Student: The target is a Cupin 2 conserved barrel domain-containing protein from unclassified Candidatus Bathyarchaeota.

Target sequence: MVDSLSKKYVIDFERWTGGEMEYTGEAIGFTYNGKWYSLLYTRAGMYRGNHVHKVEQTSILMDGKAKYVFKDKGRNSEYPLTKGKPLHVPPGVPHILLPETDILTVEWWEGPFDAEEYDFPEYMDGVRRRLEAAKKADK

Starting minibinder: MKKFDIDKVDFSNIDEAKEFLVKLFKKFKDKHMQPLGQLYALILQYSDGHITEEEFREKFSKVFKEIMQ

In silico complex, binder last:
């Protein structure tokens, strides 16, 4: 029951990954004290992000192996995640999360969930092929 | 199942609750995401001092039981 989560701790759970995102994994998000939090399961070879937003994001790898790629001064910089160690995405930095295995992450944004699309074609070409294959196998 | 023993979690040590959540998440992955999210929200509330250890234990255990049913 969410009434124990009083007004100042309001949690509005957002739906799981579905529709276009159903092949990437599952996720649950919520707002708590003005921040957007999420718990994410992402399948190996898929992705999260591929976007940019104005507020800082913090991500923690809880299980599995993955890397972030940031667009930094016109080039891609790759940052492997260390389990349990926060990785910070600065405001205005385009980024994509790329699992090597199935992964579990938690993350939060220092504000509302409001992002602009950004494309990392060097990484997304492979991801899109895998998503297309998964959709065909589901038919 | 005896693999998840909620009675052995020390709720005064938030890291034990976090580790318990990770184990549940690994087990259920793409299932029960909303109650797993509820467990995460409870951890946040306790960490911020918004609920007591007793409230944390009671609510965390209740959501856990719902996952295991």
């Amino acid at each position: 029951m969410v009434d124990s989560l009083s007004k100042k701790y309001v949690i509005d759970f957002e739906r799981w990954t579905g529709g276009e995102m159903e092949y990437t994994g599952e996720a649950i998000g919520f707002t708590y004290n003005g921040k957007w939090y999420s718990l994410l399961y992402t399948r190996a070879g898929m992705y999260r992000g591929n976007h940019v937003h104005k507020v800082e994001q913090t991500s923690i790898l809880m299980d599995g192996k993955a890397k972030y790629v940031f667009k930094d001064k016109g080039r891609n910089s790759e940052y492997p995640l260390t389990k349990g160690k926060p990785l910070h995405v600065p405001p205005g930095v385009p980024h994509i999360l790329l699992p090597e295995t199935d992964i579990l992450t938690v993350e939060w944004w220092e504000g509302p969930f409001d992002a602009e699309e950004y494309d990392f074609p060097e990484y997304m070409d492979g991801v899109r092929r895998r998503l297309e294959a998964a959709k065909k196998a589901d038919k | 199942m005896k693999k998840f023993d909620i009675d052995k979690v020390d709720f005064s040590n938030i890291d034990e609750a976090k580790e318990f959540l990770v184990k549940l998440f690994k087990k259920f992955k793409d299932k029960h995401m909303q109650p797993l999210g509820q467990l995460y929200a409870l951890i946040l509330q306790y960490s911020d001092g918004h609920i007591t250890e007793e409230e944390f234990r009671e609510k965390f255990s209740k959501v856990f039981k719902e996952i295991m049913q």

Tutor: Every structure and every effect on binding we discuss is a computed prediction, not a laboratory measurement.

Student: How does the binder fare with K26D+M33F?

Tutor: It underperforms the starting template by a wide margin in silico. In the template, binder Lys26 forms a salt bridge with target Asp63, and Met33 lies against target Glu26, Ala27, Ile28 and Leu39. The candidate has no reliable placement. Aspartate may repel Asp63 and a rigid ring may fit poorly where methionine bends, but the effects cannot be separated.

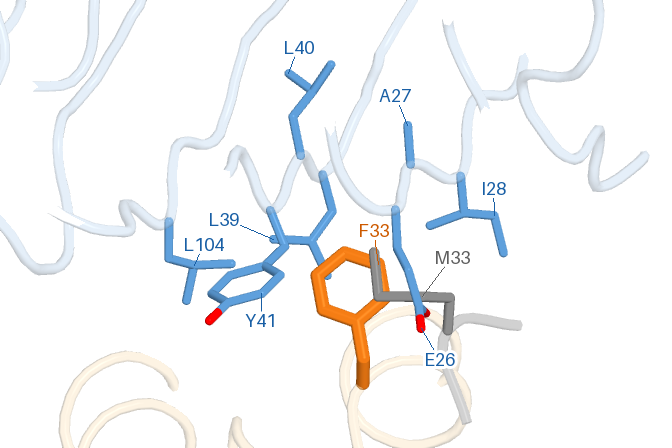
M33F near target Glu26, Ala27, Ile28 and Leu39, with the old side chain gray, the new one orange and target residues blue. Dashes in these pictures mark polar contacts in a single prediction; the description keeps to bonds found in a majority of the models.

Student: What about L36V, in the second helix?

Tutor: It underperforms in silico. Binder Leu36 only grazes target Leu39, and valine makes firmer contact, but binder Lys26 loses target Leu104 and binder Tyr40 loses target Tyr37. Valine's weaker preference for helices may unsettle the surroundings.

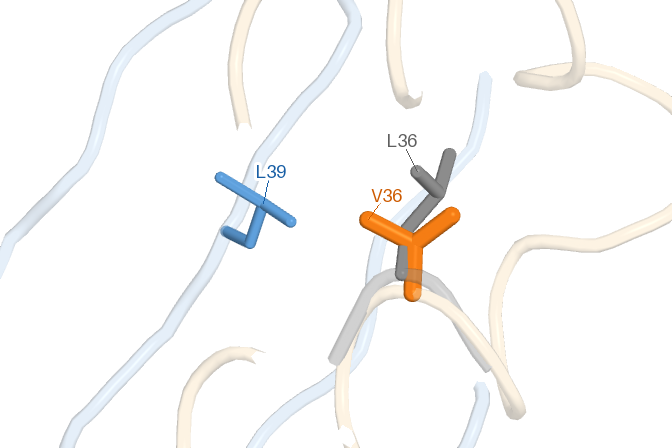
L36V beside target Leu39.

Student: And K29W?

Tutor: This candidate heavily underperforms in silico. Binder Lys29, in the loop after the first helix, rests against target Tyr41. With tryptophan, no dependable complex emerges, perhaps because the site suits a slender, charged chain better than a bulky ring.

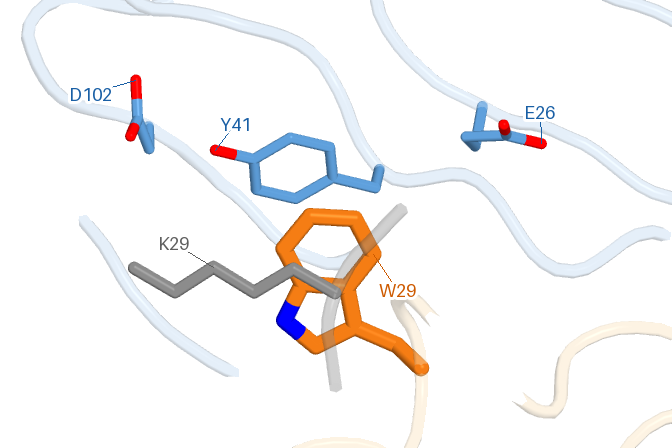
K29W with target Glu26, Tyr41 and Asp102.

Student: What does V22M+Y40V do?

Tutor: The pair underperforms in silico. At binder position 22, methionine keeps valine's contact with target Met62 and adds Lys83 and Gly84. At position 40, valine gives up tyrosine's contacts with target Phe30, Tyr37, Leu39 and Val106. The salt bridge to target Asp63 also goes. Losing the ring plausibly outweighs the gains, though neither mutation appears alone.

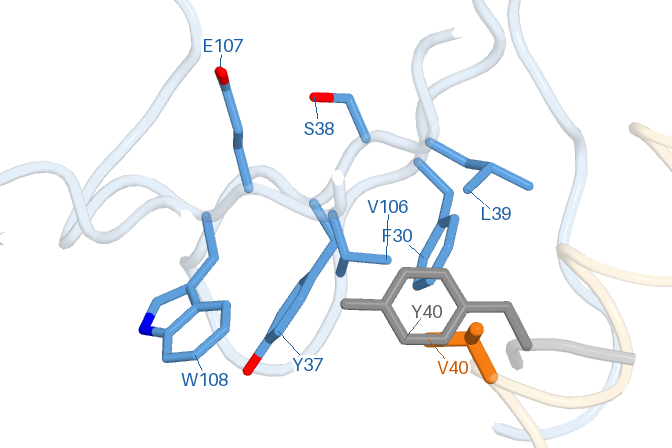
Y40V with target Phe30, Tyr37, Leu39 and Val106.

Student: How about G37I+Q38N?

Tutor: In silico, it underperforms badly. In the second helix, binder Gly37 sits just within reach of target Phe13, Ile28, Phe30 and Leu39, while Gln38 contacts Phe13. The candidate's position is uncertain. That apparent gap may be too small for isoleucine, although the shorter asparagine could also contribute.

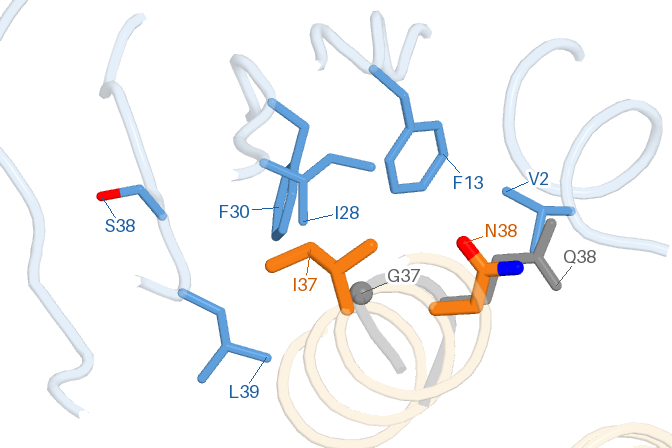
G37I+Q38N near target Phe13, Ile28, Phe30 and Leu39.

Student: What happens with L44F?

Tutor: It underperforms sharply in silico. Binder Leu44 nestles among target Phe30, Tyr32 and Tyr37, and the phenylalanine version finds no convincing binding mode. Both side chains are hydrophobic, so size or shape is the likely problem.

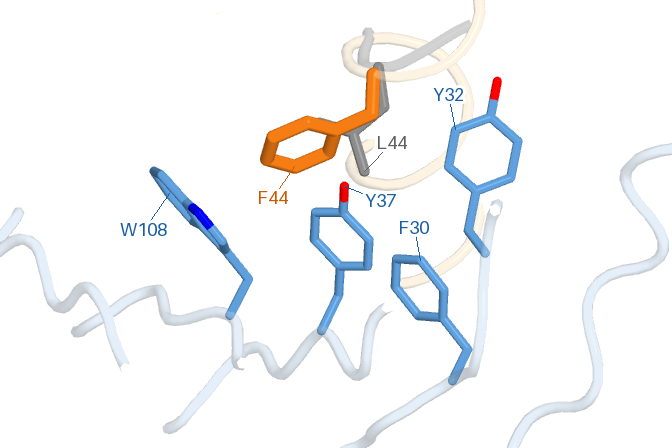
L44F among target Phe30, Tyr32, Tyr37 and Trp108.

Student: And Q34W+L44W?

Tutor: The candidate underperforms by a long way in silico. Binder Gln34 originally touches target Trp16, and Leu44 occupies that aromatic cluster. With two tryptophans, the complex cannot be placed with confidence. Crowding at position 44 would agree with the phenylalanine result, so this says little about position 34.

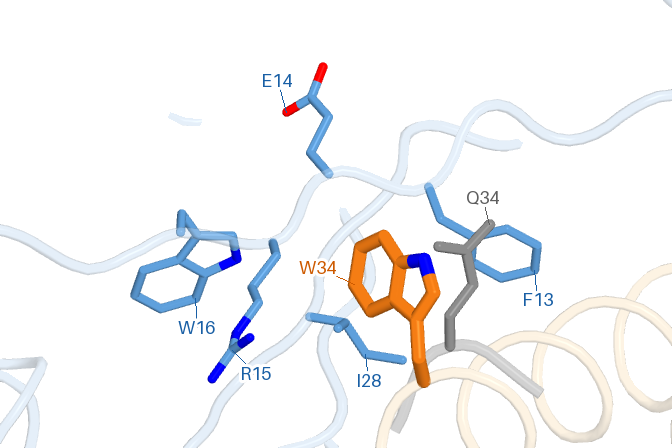
Q34W near target Phe13, Trp16 and Ile28.

Student: What does K26N give?

Tutor: It strongly underperforms in silico. Asparagine hydrogen-bonds to target Asp63, but lysine's salt bridge and contact with target Leu104 are gone. Binder Asp30 also loses target Glu26 and Tyr41. This single mutation suggests that the first helix needs lysine's charge, its reach or both.

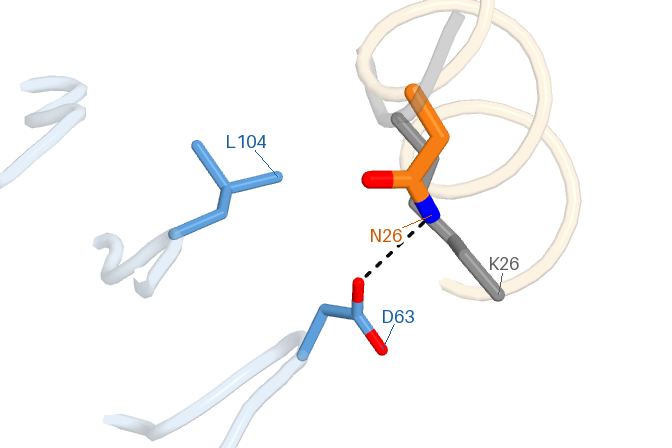
K26N with target Asp63 and Leu104.

Student: How does F25M compare?

Tutor: It roughly matches the template in silico. Binder Phe25, in the first helix, lies across target Leu39, Leu40 and Leu104, whereas methionine keeps only Leu39. The contacts do not explain why this costs so little. The starting design remains the template.

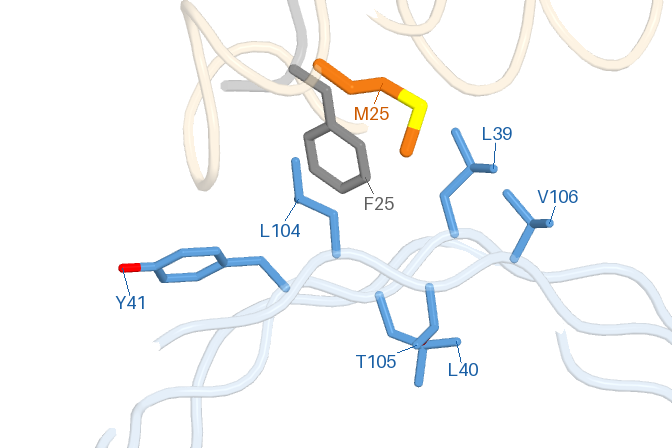
F25M near target Leu39, Leu40 and Leu104.

Student: What about Y40W+L44A?

Tutor: Together they underperform severely in silico. Binder Trp40 retains target Phe30, Leu39 and Val106, loses Tyr37 and hydrogen-bonds to the backbone of target Ser38. Binder Ala44 reaches only Tyr37 of leucine's three aromatic partners, and binder Asp30 loses its salt bridge with target Arg43. An underfilled cluster is one possible cause, but tryptophan may share the blame.

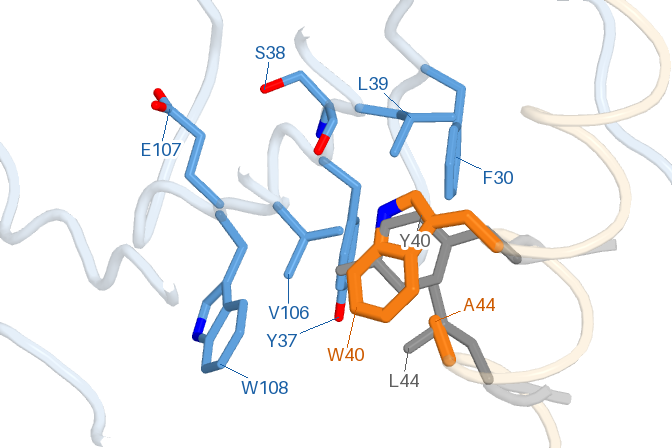
Y40W+L44A with target Phe30, Tyr37, Ser38, Leu39 and Val106.

Student: And L36Q?

Tutor: It greatly underperforms in silico. Binder Leu36 has only that faint contact with target Leu39, yet glutamine leaves the binder without a trustworthy placement. Since valine also does worse, leucine's shape and hydrophobicity may support the binder's own fold.

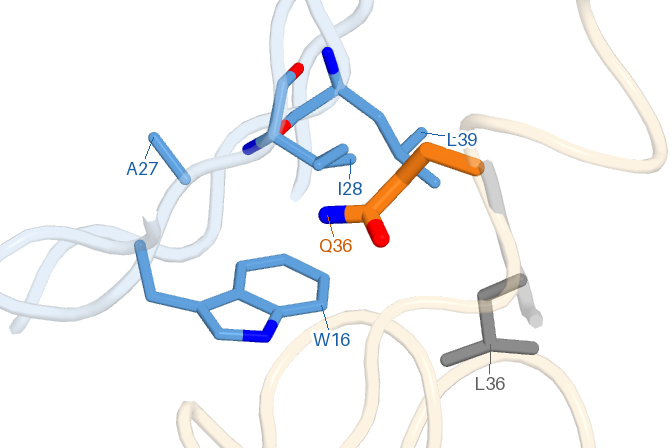
L36Q overlaid on the template's pose, near target Trp16, Ala27, Ile28 and Leu39.

Student: What comes of F25W?

Tutor: It outperforms the template by a wide margin in silico. Tryptophan keeps phenylalanine's contacts with target Leu39, Leu40 and Leu104 and adds Thr105 and Val106. Binder Leu44 also gains a hydrogen bond from its backbone to target Tyr32, though a couple of contacts elsewhere lapse. The broader ring probably covers this largely hydrophobic strand surface better. This candidate becomes the template.

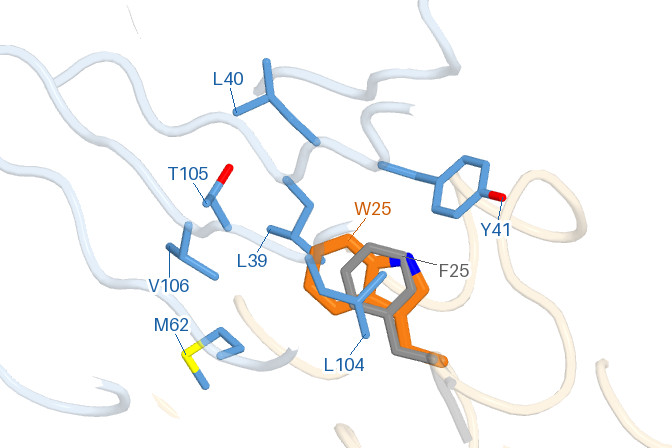
F25W with target Leu39, Leu40, Leu104, Thr105 and Val106.

Student: How does L44K+V63E do on that template?

Tutor: It underperforms substantially in silico. Binder Lys44 still touches target Tyr32 and Tyr37, but loses Phe30 and the backbone hydrogen bond, and the binder shifts. Binder position 63, in the third helix, has no lasting target contact either way. A charge may be unwelcome among the aromatic rings, although glutamate could also disturb the fold.

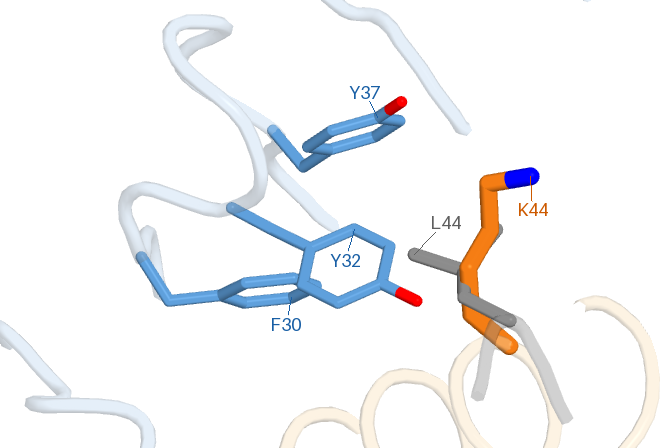
L44K among target Phe30, Tyr32 and Tyr37.

Student: What about M33H+K62R?

Tutor: That pair underperforms in silico. Where binder Met33 meets four target residues, histidine merely brushes Ile28. Binder position 62 stays off the interface with either side chain. The shorter, more polar histidine is the likelier cause, though it is not isolated.

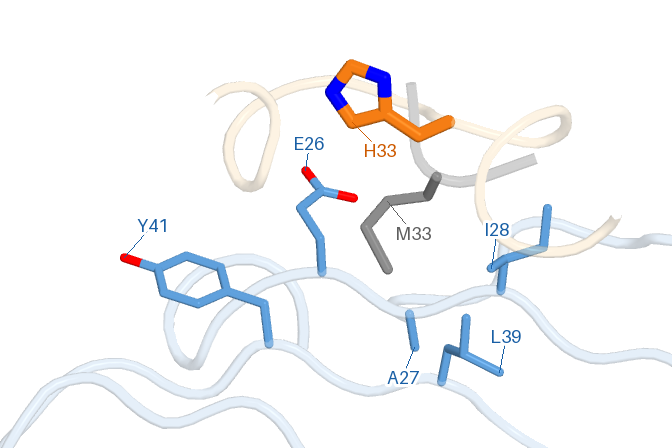
M33H near target Glu26, Ala27, Ile28 and Leu39.

Student: And K26E+M33I?

Tutor: In silico, it falls far short, underperforming the template. No reliable arrangement replaces binder Lys26's salt bridge or Met33's contacts. Glutamate would face the like-charged target Asp63, and branched isoleucine lacks methionine's reach. Because changing Lys26 alone is already costly, isoleucine's share is unclear.

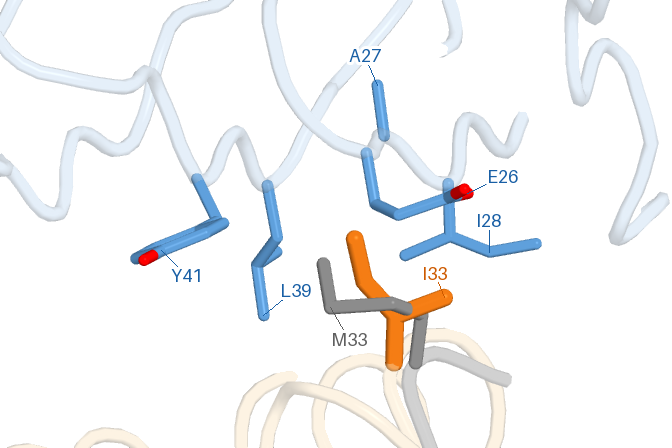
M33I overlaid on the template's pose, near target Glu26, Ala27, Ile28 and Leu39.

Student: What does D48S do?

Tutor: It underperforms dramatically in silico. Binder Asp48, late in the second helix, leans on target Tyr32 and hydrogen-bonds to it, while serine hardly reaches it. Binder Trp25 also changes partners. Serine is probably too short to maintain this polar anchor.

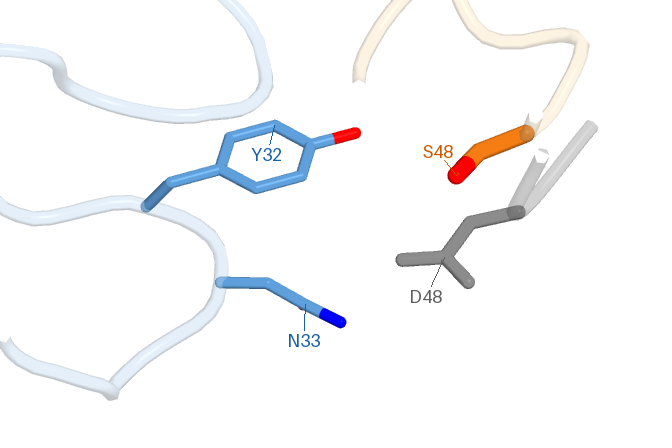
D48S beside target Tyr32 and Asn33.

Student: How about A41S?

Tutor: It is about level with the template in silico. Alanine and serine at binder position 41 both contact target Phe30, so a small side chain seems to suffice, even with a hydroxyl. The template keeps alanine.

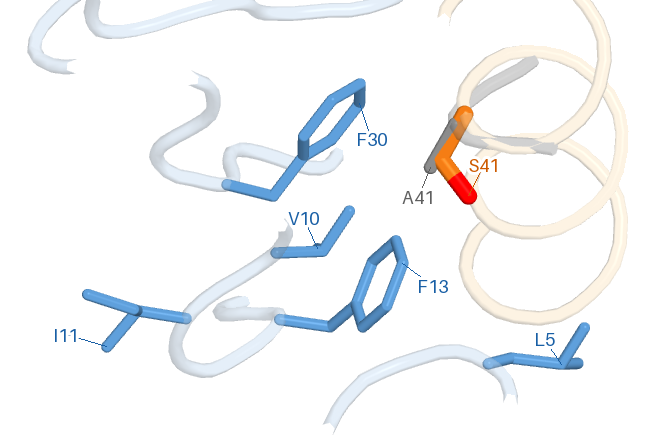
A41S near target Val10, Phe13 and Phe30.

Student: And K27R+Q34L?

Tutor: It outperforms the template in silico, and both mutations are kept. Binder position 27 has no stable target contact before or after. Binder Leu34 touches target Phe13 and Ile28, as glutamine does in the template, and may suit those hydrophobic partners better, but neither mutation is isolated. Binder Trp25 trades target Leu39, Leu40 and Thr105 for Tyr41 and Asp63. The same trade accompanies D48S, so it cannot by itself explain the gain.

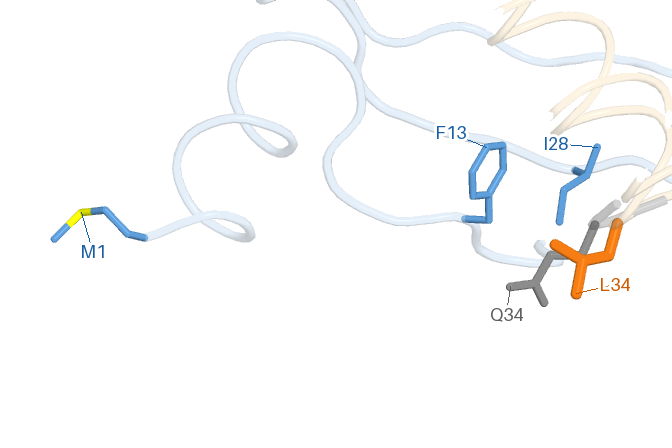
Q34L with target Met1, Phe13 and Ile28.

Student: Which design is best overall?

Tutor: The one carrying F25W+K27R+Q34L. It far outperforms the start in silico, with a confidently predicted interface.

Final sequence: MKKFDIDKVDFSNIDEAKEFLVKLWKRFKDKHMLPLGQLYALILQYSDGHITEEEFREKFSKVFKEIMQ

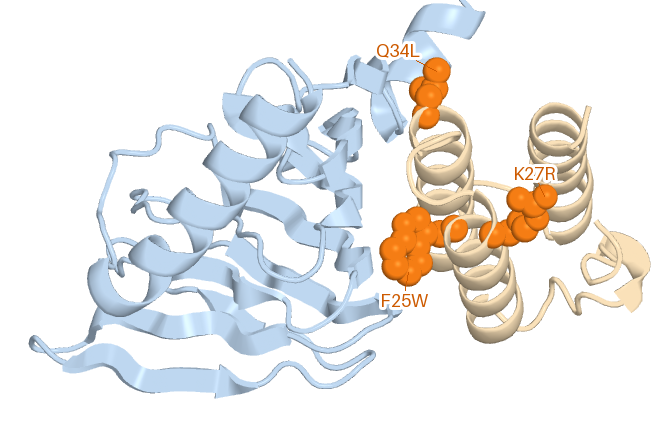
The final complex, with the target pale blue, the binder pale orange and side chains that differ from the start as orange spheres.

Student: What does this target want from a binder?

Tutor: The predictions favor hydrophobic contact along the target's strands, supplied by the binder's first two helices. Tryptophan at binder position 25, against target Leu104 and its neighbors, gives the clearest gain. Leu44 suits the cluster of target Phe30, Tyr32 and Tyr37. Paired mutations more tentatively support flexible Met33, Leu34 beside target Phe13 and Ile28, tiny Gly37 and aromatic Tyr40. Position 41 accepts alanine or serine, and Leu36 is worth keeping despite its minimal contact.

Around these, the predictions favor polar anchors: binder Lys26 with target Asp63, binder Asp48 with target Tyr32, and binder Lys29 against target Tyr41, also pairing with target Asp102 in the final model. Binder Asp30 pairs with target Arg43, though it is never mutated. The predictions argue against removing the positive charge at binder position 26, shortening Asp48, placing bulky rings at 29 or 44, and making 36 polar.